This site on a DUF1064 domain-containing protein from Stenotrophomonas sets an antibody two chemical tasks. It exposes a run of arginines and lysines, whose charges are costly to take out of water, beside aromatic and aliphatic side chains that offer a greasy surface. Every structure and binding change described here is a computational prediction, not an experimental observation.

The target: MNKTEARYAQYLDALKTAGEVDWWAFESVKLRLAKRAWFTVDFVVRYVDGHIELHEVKGRKGERYWAEEDAKLKVKFAAESFPFWRVKVVWPGAGGVWREELF

The starting antibody Fv: VH: EVQLVESGGGVVQPGRSLRLSCAASGFPFFLYLMHWVRQAPGKGPEWVAVINFDGSYTHSADSVKGRFTISRDNSFNTLYLQMNSLGPEDTAVYYCARSTPGFDPDIYGNIFDFWGQGTLVTVSS VL: QSVLTQPPSVSGAPGQRVTISCTGSSSNIGDDDDVHWYQQLPGRAPKLLIFDDDERASGVPDRFSGSKSGTSASLAITGLQTEDEAYYYCQSNGDNPASVVFGGGTKVTVL

Folding the sequences together gives this model.
């Protein structure tokens, strides 16, 4: 777990304490996107209403985030393959506010 | 560590019912397709049933359709098999098996990467 | 539904190569149908050995390998060792996409 992921884990714990998140885990699932194409998700998040999201943490780059092209492709494939779960990229924004992009 | 522990097996007379349980731990059970697979003495495995991550989809082998019902409780990380109208042909070790995360068993739901130890069901007259 | 056919047994001396065939129909072993292999030691549950035709499961030695051609798949064990004595099962899709079929199994005997 890198520093950005550790800060996000603390944020998820705060959401858990606030009663929004029921359960979360770091790198707890490996998604099969295709033959020989696997994607380990940074965070699995279950909200108290029962819905599930998959959160991929990225480092801040300006107003957005930085990601390698193959990492972005895997996130897109995961979102297409698992439409019943929300797949998001999350990154730290200005003022310590977490930003997100839904795929 | 991933664990799957089956229970509820035993010796029963034909026509009776049993309910099997499989306690799961060490992974996010509520994301996974789960299966029951049985193995009669001296035989190869026989697939029994599949259930998707939230229980909205199930499918069973023709040999048990209408008699066996697969279900799950994601709050207790437990997989179930309700077996009704048992006959001698149902005598087997019953395994719960983990497949991949997902909703659709057609594409990626048939790799059984972890199996429990099994529980023996014997149907004898 | 189609049955996957495996030889009932194969044998080899330590250090030798053995192969196990798994033959089906185009509806369950074709270009788009993946074959998985399981090892079952005596008194144990099956354990995933090879998946997606040729991918080794975690912790499986590279002396185990899989291949597929036409409607037949093959598991090869090189450098055969006494602990490899077990039953081996192939597995693929059934006629219904949600269903699964297994081979009858092959006993590997180490001489």
């Amino acid at each position: 777990m890198n520093k950005t992921e550790a800060r996000y884990a603390q944020y998820l714990d705060a959401l858990k304490t606030a009663g929004e998140v029921d359960w979360w885990a770091f790198e707890s699932v490996k998604l099969r996107l295709a033959k020989r194409a696997w994607f380990t998700v940074d965070f699995v998040v279950r909200y108290v209403d029962g819905h599930i999201e998959l959160h991929e943490v990225k480092g801040r780059k300006g107003e957005r985030y930085w990601a390698e092209e193959d990492a972005k492709l895997k996130v897109k494939f995961a979102a297409e393959s698992f439409p019943f779960w929300r797949v998001k990229v999350v990154w730290p924004g200005a003022g310590g506010v977490w930003r997100e992009e839904l795929f | 560590e991933v664990q799957l522990v089956e229970s509820g097996g035993g010796v029963v007379q034909p026509g009776r019912s049993l309910r099997l349980s499989c306690a799961a731990s060490g992974f996010p059970f509520f994301l996974y397709l789960m299966h029951w697979v049985r193995q009669a003495p001296g035989k190869g495995p026989e697939w029994v049933a599949v259930i998707n991550f939230d229980g909205s989809y199930t499918h069973s082998a023709d040999s048990v359709k209408g008699r066996f019902t697969i279900s799950r409780d994601n709050s207790f990380n437990t997989l179930y098999l309700q077996m009704n109208s048992l006959g001698p042909e149902d005598t087997a070790v019953y395994y719960c098996a983990r497949s991949t995360p997902g909703f659709d068993p057609d594409i990626y739901g048939n790799i059984f990467d972890f199996w429990g130890q099994g529980t023996l069901v014997t149907v004898s007259s | 539904q189609s049955v996957l056919t495996q030889p009932p047994s194969v044998s080899g001396a330590p250090g030798q190569r053995v192969t196990i065939s798994c033959t089906g129909s185009s509806s369950n072993i074709g270009d788009d149908d993946d074959v998985h292999w399981y090892q079952q030691l005596p008194g144990r549950a099956p354990k995933l050995l090879i998946f997606d035709d040729d991918e080794r499961a975690s912790g499986v030695p590279d002396r185990f390998s899989g291949s597929k051609s036409g409607t037949s798949a093959s598991l090869a064990i090189t450098g055969l060792q006494t602990e490899d004595e077990a039953y081996y099962y192939c597995q693929s899709n059934g006629d219904n996409p949600a269903s699964v079929v297994f081979g009858g199994g092959t006993k590997v005997t180490v001489l």

Numbering is sequential along each chain. Antibody residues carry VH or VL, and unprefixed residues belong to the target. At the start, VH covers the hydrophobic surface around W23, I52 and W85, while acidic VL loops face R32, K35 and R36. Each mutant is built on and compared with the template, the best design so far.

## VL D34E and D52E

Lengthening these two aspartates is expected to enhance affinity. VL E34 keeps its salt bridge to R32 but loses the one to K35. VL E52 also still pairs with R32, and now hydrogen-bonds to W38 and the R36 backbone. Extra reach at the same charge plausibly helps, though neither substitution is tested alone. This mutant becomes the template.

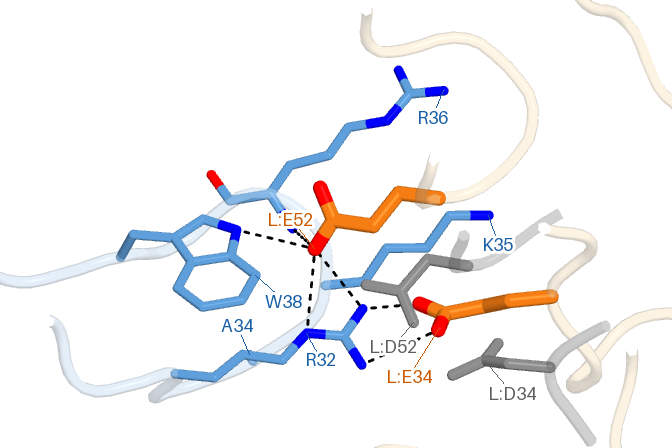
VL D34E and D52E near R32, K35, R36 and W38, with old side chains gray, new ones orange and target residues blue. The close-ups each come from a single predicted structure, whose polar contacts are dashed; the text follows the consensus of the predictions, so the two can differ.

## VH I111L

VH I111L is predicted to be tolerated, with no clear gain. Isoleucine lies against R32 and W38, whereas leucine touches only W38. The exact branching seems unimportant, and the template stays.

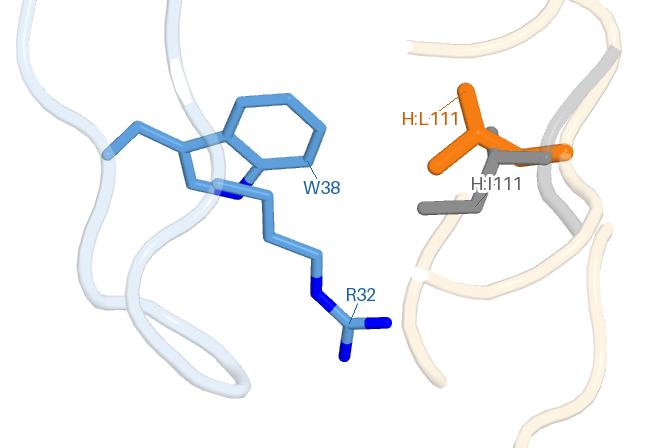
VH I111L beside R32 and W38.

## VH P28K

The predicted effect of VH P28K is negative. Lysine keeps proline's contact with W23 but loses S28, and nearby VH F30 and VH Y32 lose contacts too. Proline's rigid ring may help hold CDR-H1 in shape, so it is retained.

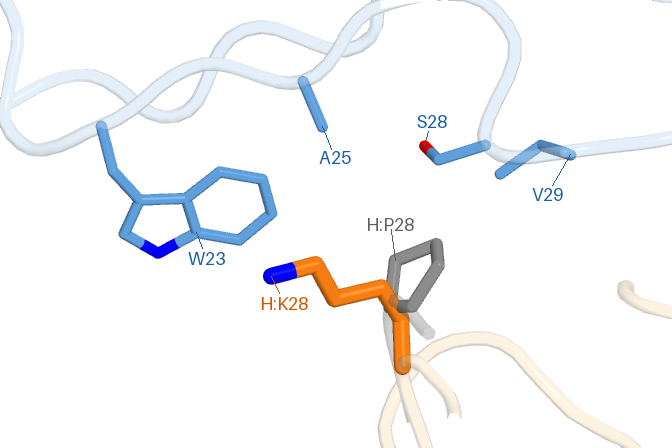
VH P28K with W23, S28 and V29.

## VH P101N and G109S

This pair is expected to reduce affinity sharply, and no reliable complex emerges. In the template, VH P101 nestles against V29, K30, L31 and W85, while VH G109 grazes R32. A polar amide may suit that largely nonpolar patch poorly, and either substitution could reshape CDR-H3. Both are discarded.

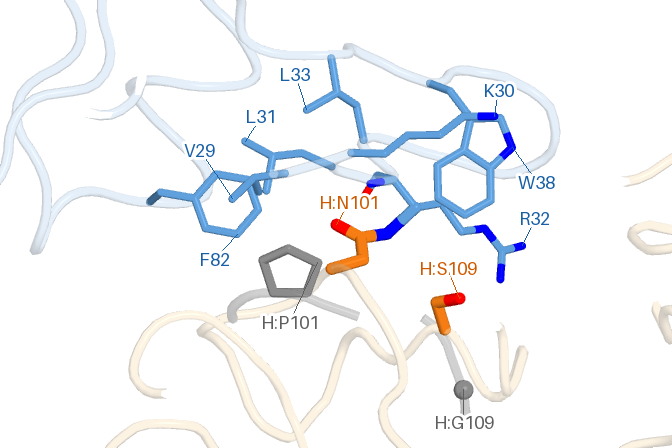
VH P101N and G109S with the V29 to L33 stretch, W38 and F82.

## VH F53Q

VH F53Q is predicted to be severely damaging. The phenylalanine rests against F84 and W85, and with glutamine the antibody has no dependable placement. That aromatic cluster appears to be an anchor, and the ring stays.

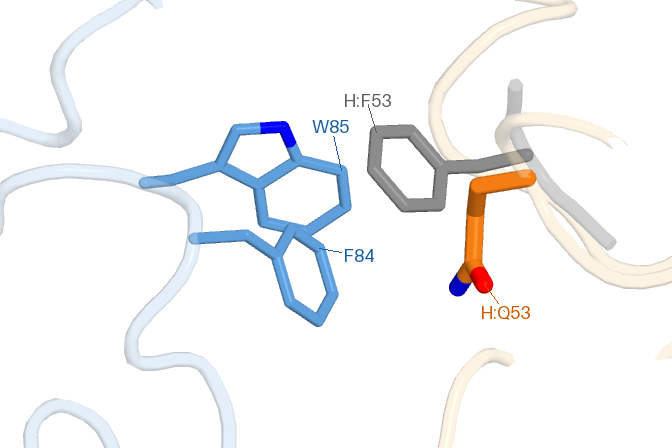
VH F53Q beside F84 and W85.

## VH D54S

Swapping VH D54 for serine is computed to be neutral. Neither residue makes lasting contact with the target, which probably explains the indifference. The template is unchanged.

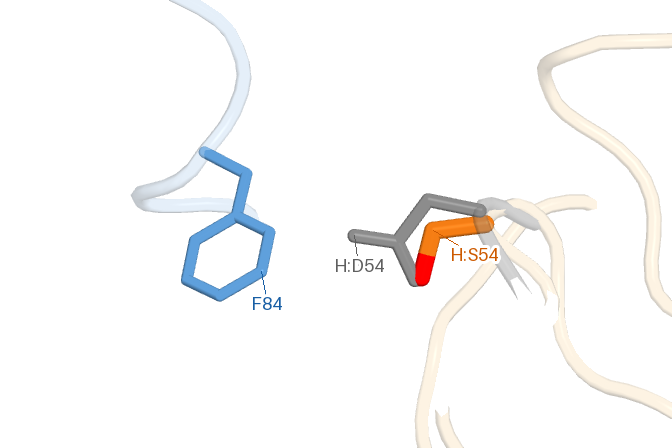
VH D54S near F84.

## VL E55W

VL E55W is predicted to be tolerated but no better. The glutamate only brushes R36 in this template, while tryptophan lies against R36 and W38. VL E52 loses its packing with W38, however, so one contact may simply replace another. The glutamate remains.

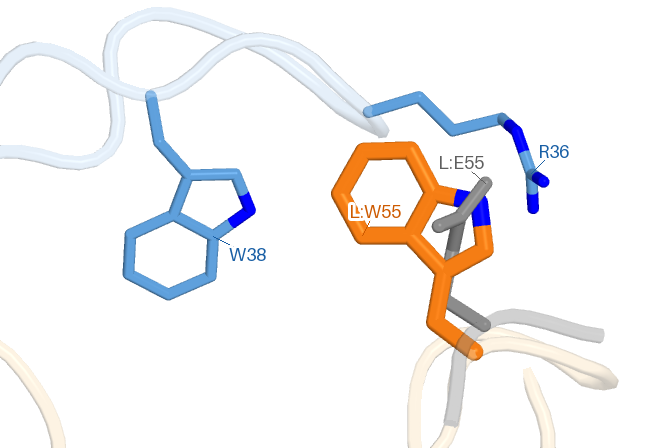
VL E55W with R36 and W38.

## VH P101L and Y108L

The double leucine mutant is computed to be unfavorable and is dropped. VH L108 preserves the tyrosine's contacts with R32 and A34. VH L101 gains a backbone hydrogen bond to R32 but loses K30 and W85, and VH F53 slips off W85 too. The contacts point toward the loss of proline, without isolating it.

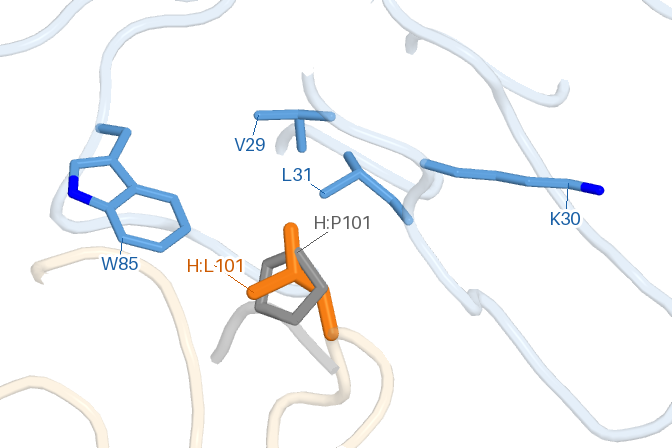
VH P101L among V29, K30, L31 and W85.

## VH D54E and G102A

Together, these substitutions are expected to reduce affinity. VH E54 just reaches F84, and VH A102, like the glycine, hardly meets the target. Next door, VH P101 again loses K30 and W85 while gaining a backbone bond to R32. The added methyl may shift the loop, though the glutamate could contribute. Neither is kept.

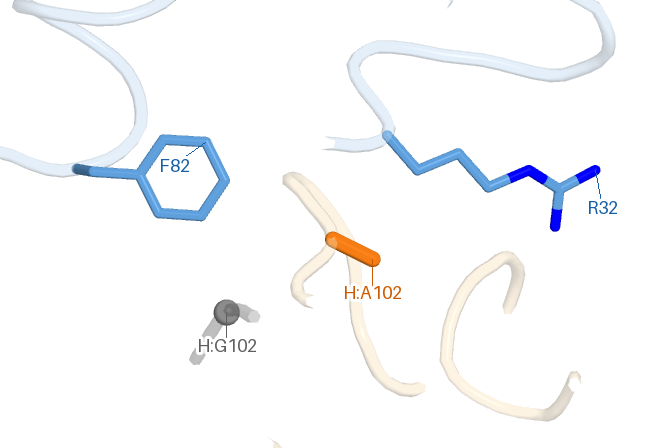
VH G102A near R32 and F82, with the old binder overlaid on the new pose.

## VH F103G

The predicted effect of VH F103G is strongly positive. Phenylalanine leans on P83, whereas glycine only skims F84, so contacts do not explain the gain. Removing the ring may relieve crowding, or glycine may let CDR-H3 turn more comfortably. This mutant is the new template.

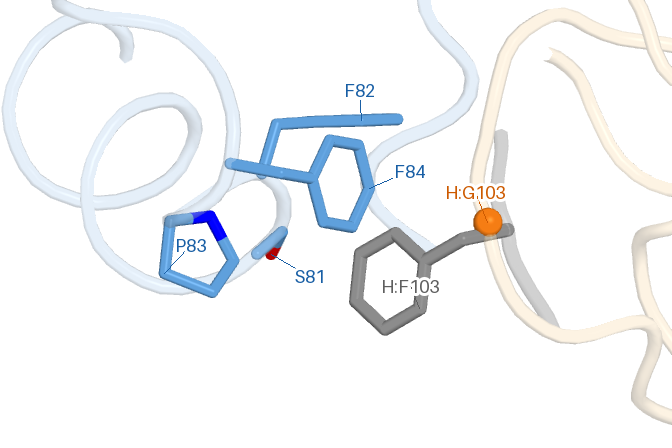
VH F103G beside S81, F82, P83 and F84.

## VH F53W and I111M

This combination is computed to leave affinity about the same. VH W53 keeps F84 and W85 and adds I52, while VH M111 holds W38 but gives up R32. A larger aromatic seems to fit where glutamine does not, but the template stands.

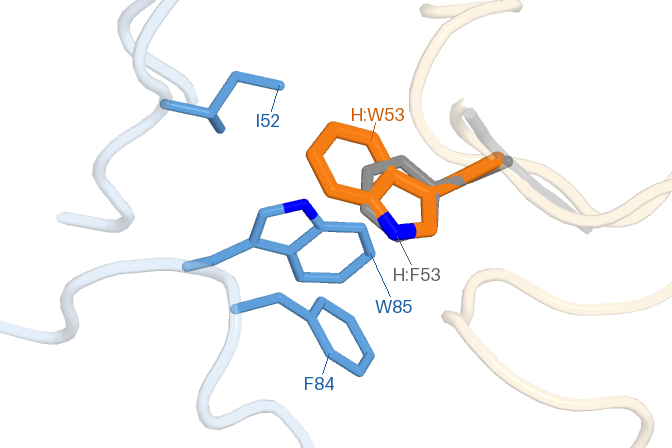
VH F53W with I52, F84 and W85.

## VH G109Y

VH G109Y is predicted to be highly damaging, even though tyrosine rests on R32, which glycine scarcely reaches. The contacts do not account for so large a loss. Both mutants that replace this glycine fare badly, suggesting that the loop needs its flexibility or small size. It stays.

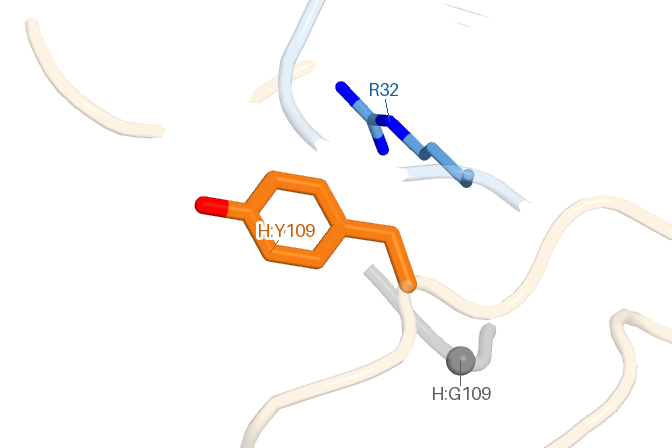
VH G109Y next to R32.

## VH Y108A and D113F

This pairing is predicted to be advantageous. VH A108 sheds the tyrosine's packing on R32 and A34 but keeps the backbone hydrogen bond to R32. VH F113 settles against W38, where aspartate made no stable contact. Elsewhere, VH I107 meets L33 and VL D53 gains a salt bridge to R36. The credit cannot be divided, and both substitutions enter the template.

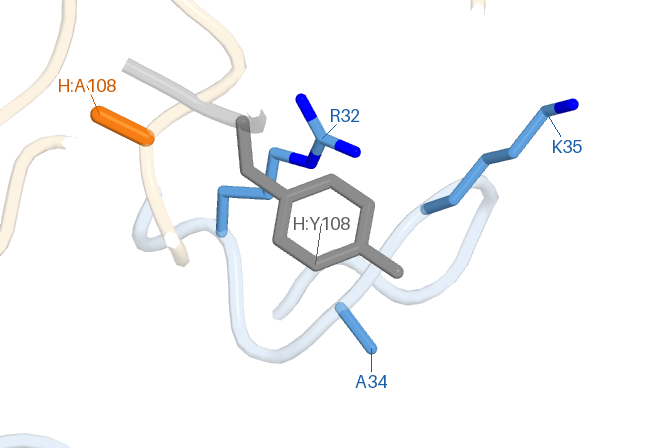
VH Y108A with R32, A34 and K35.

## VL E34Y and E55W

These two aromatics are computed to be strongly unfavorable and are discarded. They lie against the basic stretch, but cost the salt bridges from VL E34 to R32 and from VL E55 and VL D53 to R36. Packing seems a poor replacement for charge pairing here. VL E55W alone is neutral, which casts suspicion on VL E34Y, but that comparison uses an earlier template in which VL E55 has no salt bridge.

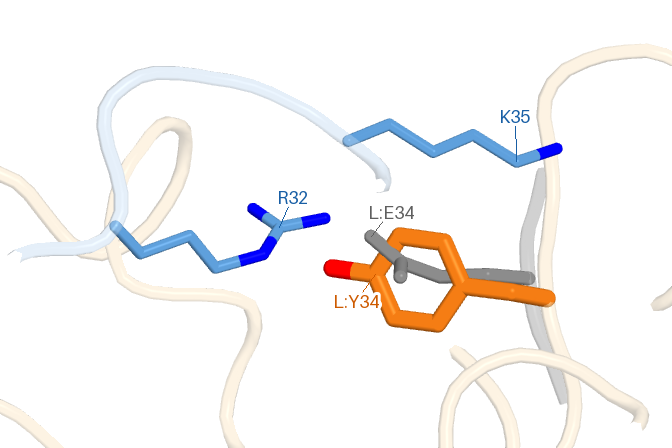
VL E34Y beside R32 and K35.

## VH L31F

VH L31F is expected to reduce affinity greatly. Leucine sits among V44, I52 and W85, and phenylalanine adds V29 and L54. But neighboring VH F30 loses W23 and R46, suggesting that the larger ring pushes the loop out of place. Leucine is retained.

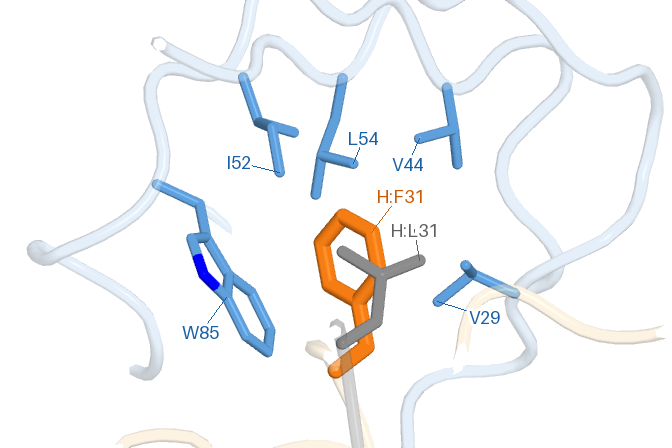
VH L31F among V29, V44, I52, L54 and W85.

## VH F30G and VL D31T

The predicted effect of this pair is negative. Glycine abandons the ring's contacts with W23, R46 and I52, and VH L31 loses V44. VL D31 has only a glancing contact with K35 to lose, so the missing ring is the likelier cause. Neither is adopted.

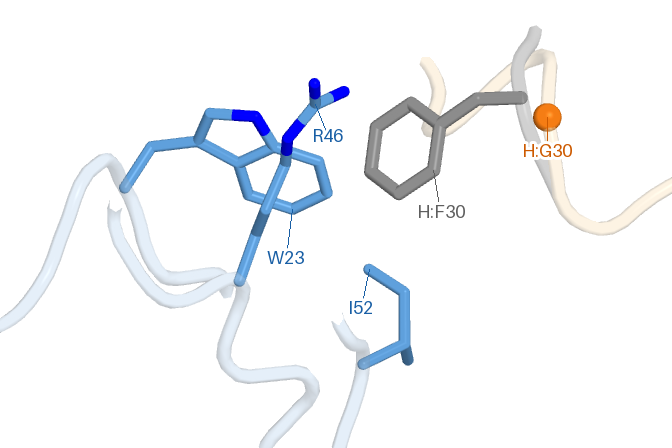
VH F30G with W23, R46 and I52.

## VH F30E and VL D33K

These charge changes are predicted to be tolerated, without improving on the template. VH E30 trades the ring's packing for a salt bridge to R46, which may compensate. VL K33 keeps the hydrogen bond to K35, which comes from its backbone and needs no particular side chain.

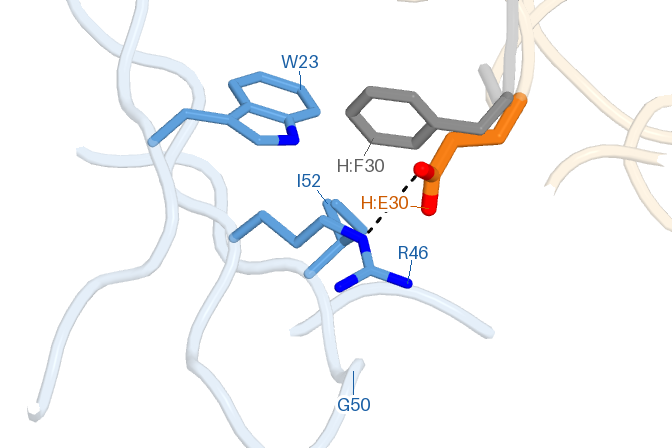
VH F30E near W23, R46 and I52.

## VH F30I

VH F30I is computed to be unfavorable and is not kept. Isoleucine still meets R46 and I52 but misses W23. It offers neither phenylalanine's broad face nor glutamate's charge, so hydrophobicity alone appears insufficient.

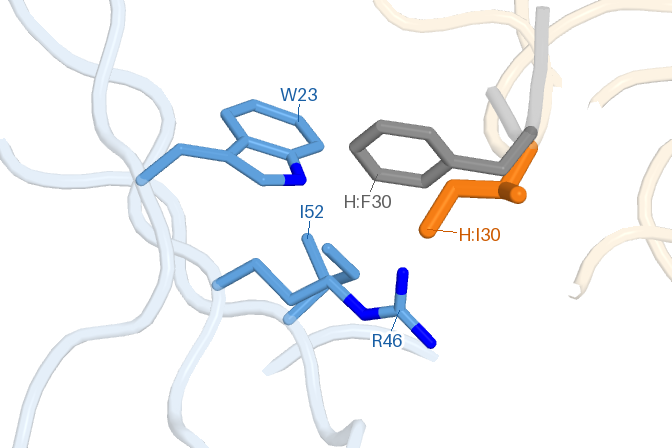
VH F30I beside W23, R46 and I52.

## The resulting design

The best design carries VL D34E and D52E with VH F103G, Y108A and D113F. Its interface is modeled with confidence, and its predicted affinity is far better than that of the start.

Its sequence: VH: EVQLVESGGGVVQPGRSLRLSCAASGFPFFLYLMHWVRQAPGKGPEWVAVINFDGSYTHSADSVKGRFTISRDNSFNTLYLQMNSLGPEDTAVYYCARSTPGGDPDIAGNIFFFWGQGTLVTVSS VL: QSVLTQPPSVSGAPGQRVTISCTGSSSNIGDDDEVHWYQQLPGRAPKLLIFEDDERASGVPDRFSGSKSGTSASLAITGLQTEDEAYYYCQSNGDNPASVVFGGGTKVTVL

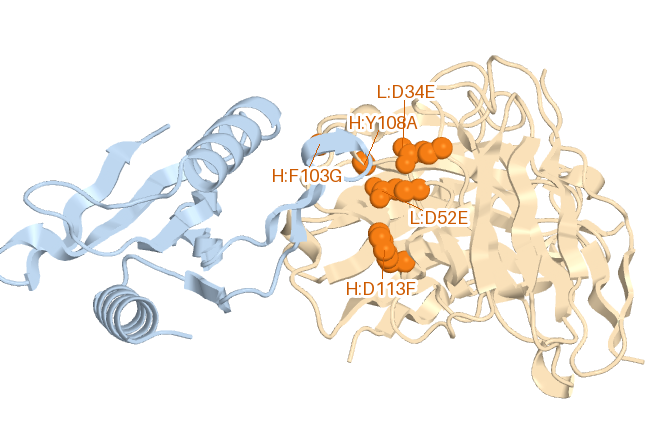
The whole final complex, with the target pale blue, the binder pale orange and side chains that differ from the start as orange spheres.

## What this target wants

Along R32, K35 and R36, the predictions favor carboxylates: glutamates at VL 34 and 52, supported by the acidic VL 53 to 55. Nearby W38 accepts nonpolar partners, including VH F113 and an aliphatic residue at VH 111.

On the hydrophobic side, they favor an aromatic at VH 53 against F84 and W85, leucine at VH 31, and prolines at VH 28 and 101. VH 30 does best with phenylalanine across W23, R46 and I52, or possibly a glutamate paired with R46. In CDR-H3, they favor glycine at VH 103 and 109, and perhaps 102, while alanine suffices at VH 108, whose backbone bonds to R32.

The changes to avoid are trading the VL salt bridges for aromatics, replacing the VH 53 ring with a polar amide, and adding bulk at VH 31 or 109. More contact with this target does not reliably mean better predicted affinity.